# Side-chain replacements at a nanobody interface with CmtR

The target was the HTH-type transcriptional regulator CmtR from Actinomycetes.

Target sequence: MVKCETREDALARLGKALADPTRCRILVGLVDGISYPAQLAEHLGLTRSNVSNHLSCLRGCGLVVATYEGRQVHYALADEHLARALSELVKVVLAVDTTQPCLNEVGAST

Starting nanobody, numbered sequentially along the chain: QVQLQESGGGLVQPGGSLRLSCAASGSVSSIDSAGWYRQAPGKQREPVAISGLLGTIYYAEPVKGRFTISRDNAQNKVYLQMNSLKPEDTAVYYCWLRVDLRTRGSWGQGTQVTVSS

All structures and effects on binding were computed from models of the complex, and none was measured.

## CDR1 and CDR2 around target D32

The first design combined S33→L + Y58→W in the nanobody. S33 in CDR1 had hydrogen-bonded to the backbone of target D32, while Y58 in CDR2 had lain against target I34, Q39 and H43 and hydrogen-bonded to E42. Predicted binding was far weaker, and the starting nanobody remained the parent sequence. The complex could not be modelled reliably. Both replacements removed a hydroxyl group and added bulk, so either could have been responsible.

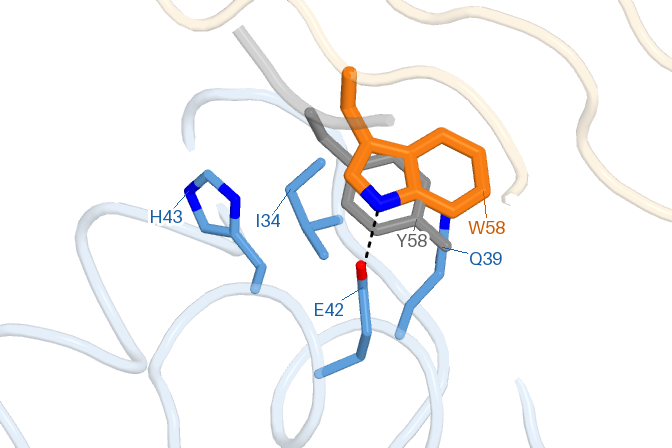
Y58→W beside target I34, Q39, E42 and H43, with the old side chain in gray, the new one in orange and target residues in blue. Dashes in these pictures mark polar contacts in a single prediction; some don't hold up in repeat predictions, and the text doesn't count them.

G52→Y placed a ring at a CDR2 position where glycine had only grazed target D32. Predicted affinity was about the same, and the parent sequence was retained. The tyrosine lay against target D32, I34 and H43 and hydrogen-bonded to H43. The nanobody also shifted, gaining contacts with target V28, S87 and V90 but losing its S33 hydrogen bond and the contacts of its P47 and I50 with target Q39 and I34. Gains and losses may have cancelled.

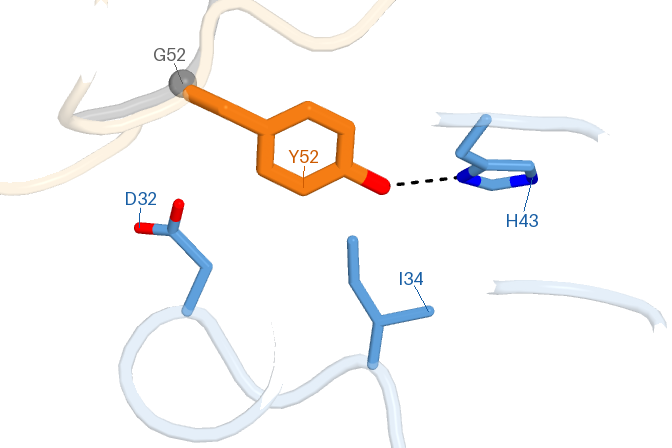
G52→Y with target D32, I34 and H43, the old nanobody superimposed on the new pose.

T56→S removed a methyl group from a CDR2 threonine that had hydrogen-bonded to target D32 and touched both D32 and H43. This design was predicted to bind better and became the parent sequence. Serine kept the hydrogen bond and added another to target D32 from its backbone, although it no longer reached H43. Framework Q44 also gained a contact with target Q72. The unbranched side chain may have let the loop settle more favorably around the aspartate.

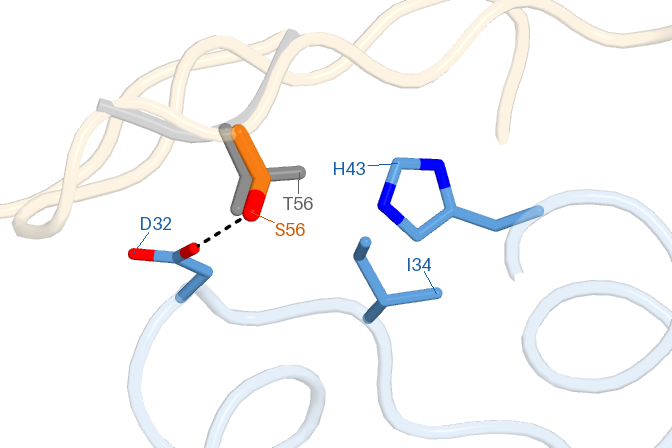
T56→S with target D32, I34 and H43.

S33→W exchanged the CDR1 serine bonded to the backbone of target D32 for a large aromatic residue. Predicted affinity was far lower, and serine was kept. No dependable binding arrangement emerged. Because this replacement was made alone, it showed that position 33 was sensitive in itself, probably because an indole could neither fit the space nor reproduce the serine's bond.

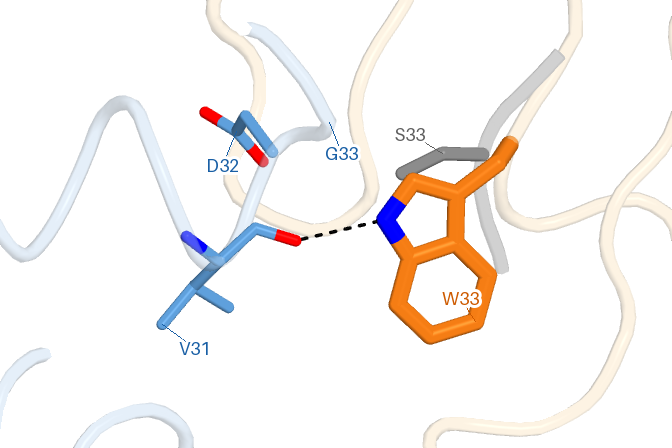
S33→W with target V31, D32 and G33.

## The CDR3 flank and the CDR2 loop

In CDR3, R104→Y replaced an arginine that had formed a salt bridge with target E69 and rested against H74. The design was predicted to bind worse and was set aside. Tyrosine found no lasting contact with the target. Loss of the charge pair was the likely cause, and it apparently outweighed any relief from nanobody D100 no longer lying near the similarly charged target E80.

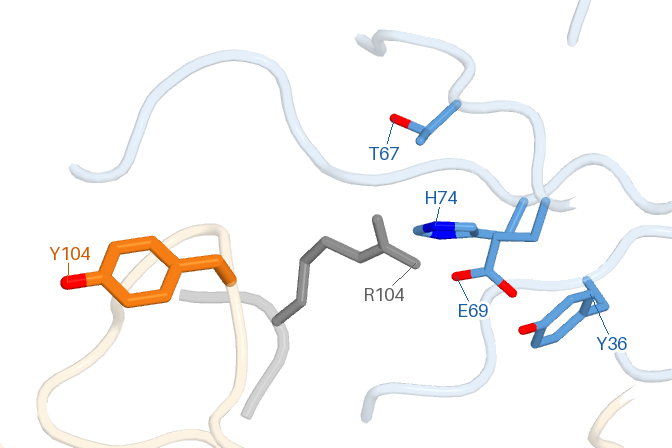
R104→Y with target Y36, T67, E69 and H74.

The next design carried D32→S + L53→F. The nanobody's own D32, in CDR1, had made no consistent target contact, and L53 in CDR2 had hydrogen-bonded through its backbone to target D32. Predicted binding was stronger, and both replacements entered the parent sequence. F53 kept the backbone bond and reached target S87, whereas S32 still had no stable partner. Elsewhere, nanobody Y58 settled against target E42 and nanobody R102 bonded to the backbone of target L77, while nanobody Q44 and S56 lost some packing. The ring may have covered the target helix better, or removing a negative charge may have suited this acidic site, but the two effects were not separated.

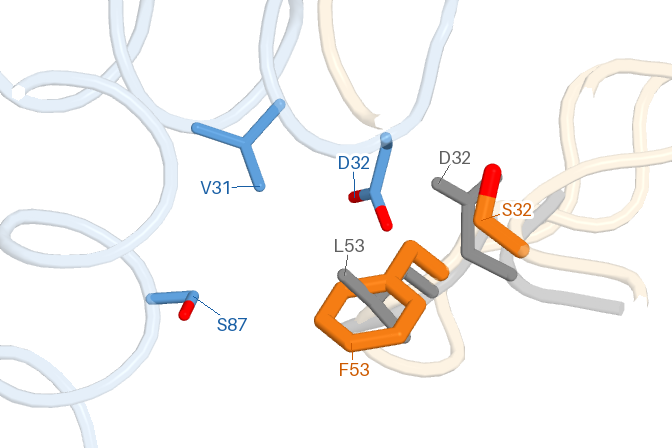
Nanobody D32→S + L53→F with target V31, D32 and S87.

T103→S trimmed a CDR3 residue that had no persistent contact with the target. Predicted affinity was higher, so the serine was carried forward. It only brushed target H74, and the contacts did not explain the gain. An effect on loop shape between the contacting arginines R102 and R104 was one possibility.

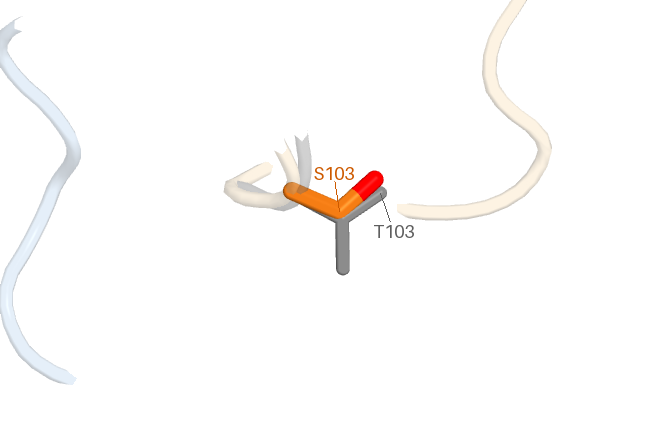
T103→S, with no target residue near enough to be drawn.

F53→I put a β-branched side chain in CDR2. In the parent sequence, F53 now lay against both target V31 and S87, and its backbone hydrogen-bonded to target D32, including to that residue's main chain. The design was predicted to bind far worse, and phenylalanine stayed. Isoleucine still bonded to D32 through its backbone, but lost the side-chain packing and the link between the two main chains. New contacts from nanobody I50 and S56 did not compensate. Isoleucine probably lacked the reach to span target V31 and S87.

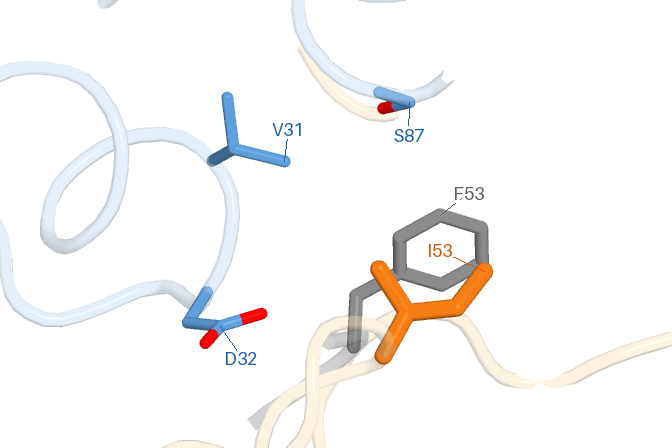
F53→I with target V31, D32 and S87.

G52→Y was then made in the updated parent sequence, where the glycine again lay just within reach of target D32. This time predicted binding was far weaker, and the replacement was dropped. Tyrosine made the same contacts with target D32, I34 and H43 as before, and nanobody P47 and I50 again lost theirs. F53 also lost its bond to the main chain of target D32. The loop, now carrying F53 and S56, may have been less able to accommodate a ring that the starting nanobody had tolerated.

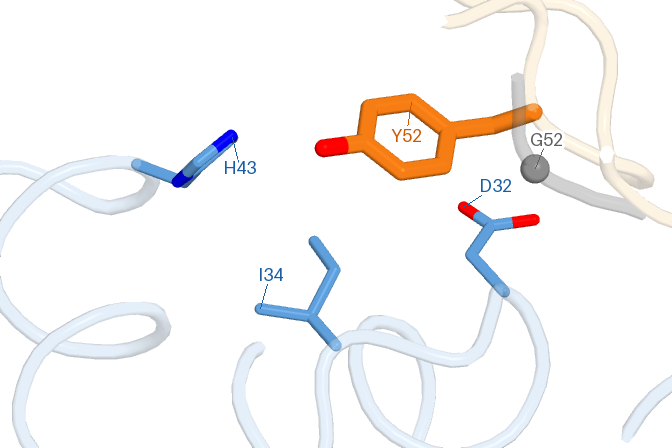
G52→Y with target D32, I34 and H43.

## Loop contacts near target D32 and E80

S33→D + L101→V altered two loops together. S33 had bonded to the backbone of target D32, while L101 in CDR3 had rested on target A83 and R84 and bonded through its backbone to E80. Predicted affinity was far lower, and neither replacement was kept. The models gave no trustworthy placement for the nanobody. Aspartate may have been repelled by target D32, and valine may have been too short to reach the helix, but their separate effects were unknown.

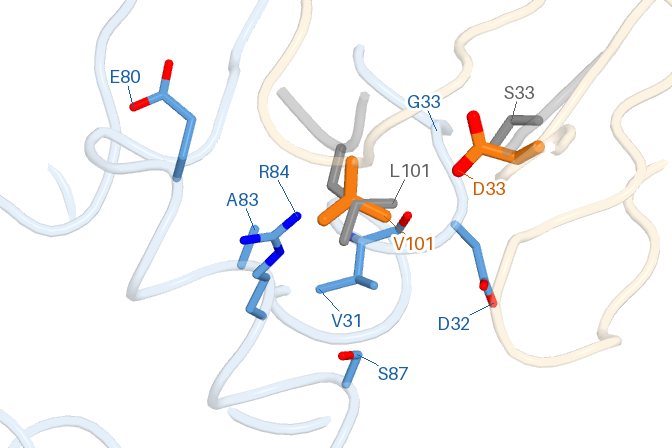
S33→D + L101→V with target V31, D32, G33, E80, A83, R84 and S87.

S33→P removed the same serine's hydroxyl, and with it the group that bonded to the backbone of target D32. This replacement was expected to hurt binding and was not adopted. Proline lay against target D32 and G33 without a hydrogen bond. CDR2 contacts were rearranged: G55 and S56 gained backbone bonds to target D32, but I50 lost target I34 and F53 lost target S87. A compact residue thus seemed to fit here without substituting for the serine's polar contact.

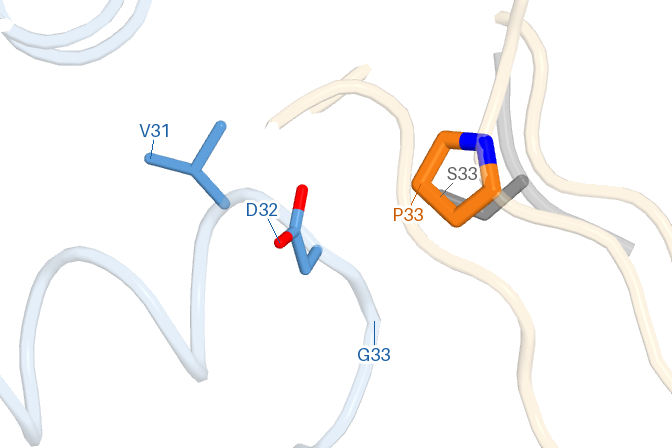
S33→P with target V31, D32 and G33.

R102→K conserved the charge of a CDR3 arginine that had hydrogen-bonded to the backbones of target L77 and A78 and lain along D79 and E80. The design scored about level with the parent sequence, which was retained. Lysine gave up those bonds, kept the packing and bonded through its own backbone to target E80. A long, positive side chain beside the two acidic residues therefore appeared sufficient. The main-chain link between nanobody F53 and target D32 also disappeared, suggesting that its loss alone did not explain the declines in other designs.

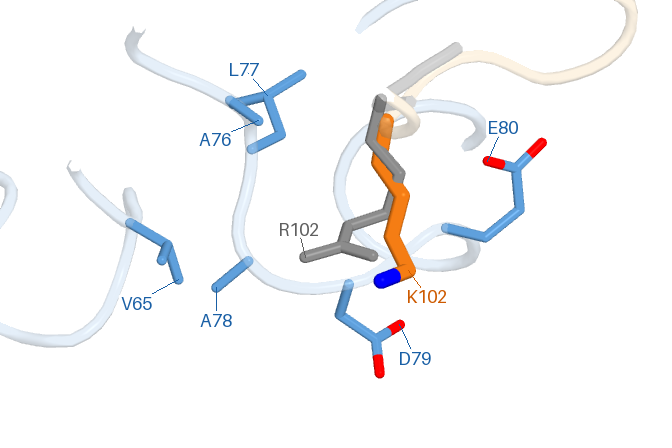
R102→K with target L77, A78, D79 and E80 among the residues drawn.

G55→D added a carboxylate to CDR2, where glycine had made only marginal contact with target D32. Predicted binding was weaker, so glycine remained. Aspartate made no closer contact, while nanobody F53 lost its main-chain link to target D32 and nanobody Y58 lost contact with target Q39. Repulsion from the target aspartate, or a loop geometry that favored glycine, could have accounted for the result.

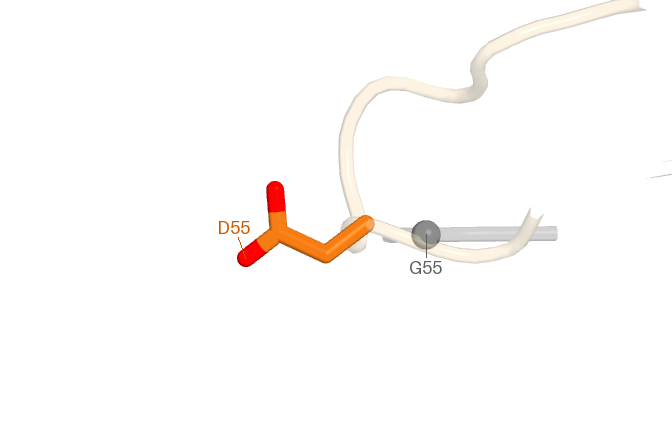
G55→D, with no target residue close enough to appear.

## CDR3 between target V31 and A83

R98→Y replaced the CDR3 arginine that had hydrogen-bonded to the backbones of target L30 and V31. The design was predicted to bind far worse and was discarded. Its position on the target was too uncertain for contacts to be assigned. Arginine can donate hydrogen bonds to several carbonyls exposed at the end of a helix, an arrangement that tyrosine probably could not reproduce.

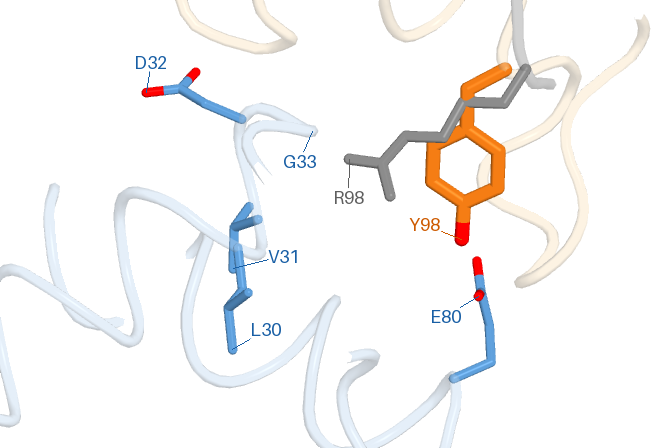
R98→Y, superimposed on the earlier design's pose, with target L30, V31, D32, G33 and E80.

L101→Y enlarged the CDR3 leucine that had contacted target A83 and R84 and bonded through its backbone to E80. Predicted affinity fell far below that of the parent sequence, which was kept. Tyrosine retained only the A83 contact. Neighboring R102 lost its bond to target L77, and nanobody Y58 lost its packing against target E42, although nanobody Q44 and S56 gained contacts. The longer, rigid ring probably fitted the helix surface poorly and disturbed the loop.

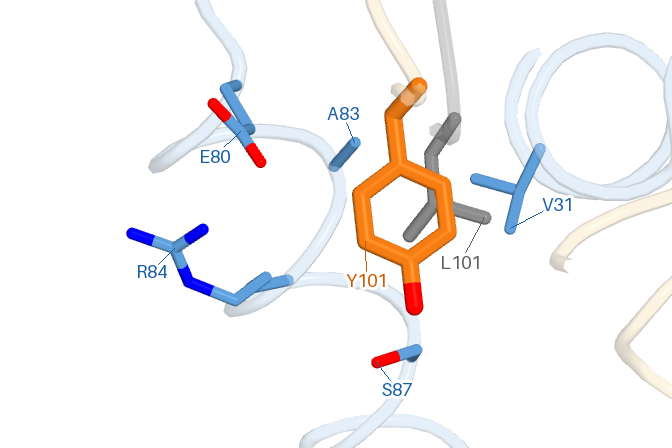
L101→Y with target V31, E80, A83, R84 and S87.

R98→L + R102→I made two CDR3 positions hydrophobic. R98 had bonded to the target backbone at L30 and V31, and R102 had done so at L77 and A78 while lying along D79 and E80. Predicted binding was far weaker, and both arginines were retained. L98 only skimmed target V31 and G33, I102 scarcely reached target E80, and nanobody L101 lost its backbone bond to E80. The shorter, uncharged side chains could not donate hydrogen bonds, which probably explained the decline, though the share due to each was unresolved.

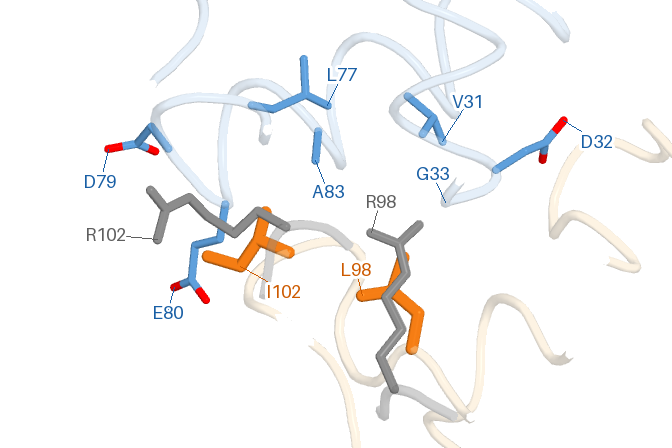
R98→L + R102→I with target V31, G33, L77, D79 and E80 among the residues drawn.

## The whole interface

The best design carried D32→S + L53→F + T56→S + T103→S. It was predicted to bind far better than the starting nanobody, and its interface was modelled with moderate confidence.

Final sequence: QVQLQESGGGLVQPGGSLRLSCAASGSVSSISSAGWYRQAPGKQREPVAISGFLGSIYYAEPVKGRFTISRDNAQNKVYLQMNSLKPEDTAVYYCWLRVDLRSRGSWGQGTQVTVSS

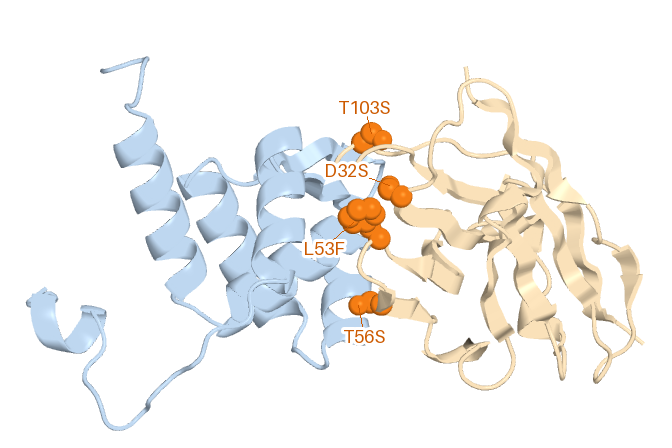
The final complex, with the target in pale blue, the nanobody in pale orange and side chains that differ from the start as orange spheres.

The predictions favored a binder that surrounded target D32 with hydrogen bonds and covered the nearby surface at V31, S87 and V90. In the nanobody, this meant serines at positions 33 and 56, glycines at 52 and 55, and phenylalanine at 53 beside L54. Nanobody Y58 covered target I34, Q39, E42 and H43, although it was never varied alone. Serines at nanobody positions 32 and 103 accompanied the gains without making substantial contacts.

In CDR3, the predictions favored long, positive side chains: R98 for the target backbone at L30 and V31, arginine or lysine at 102 beside target D79 and E80, and R104 opposite target E69. Leucine at 101 suited the target helix at A83 and R84. They disfavored uncharged replacements for these arginines, added bulk at nanobody positions 33, 52 and 101, proline at 33, isoleucine at 53, and new negative charge near target D32.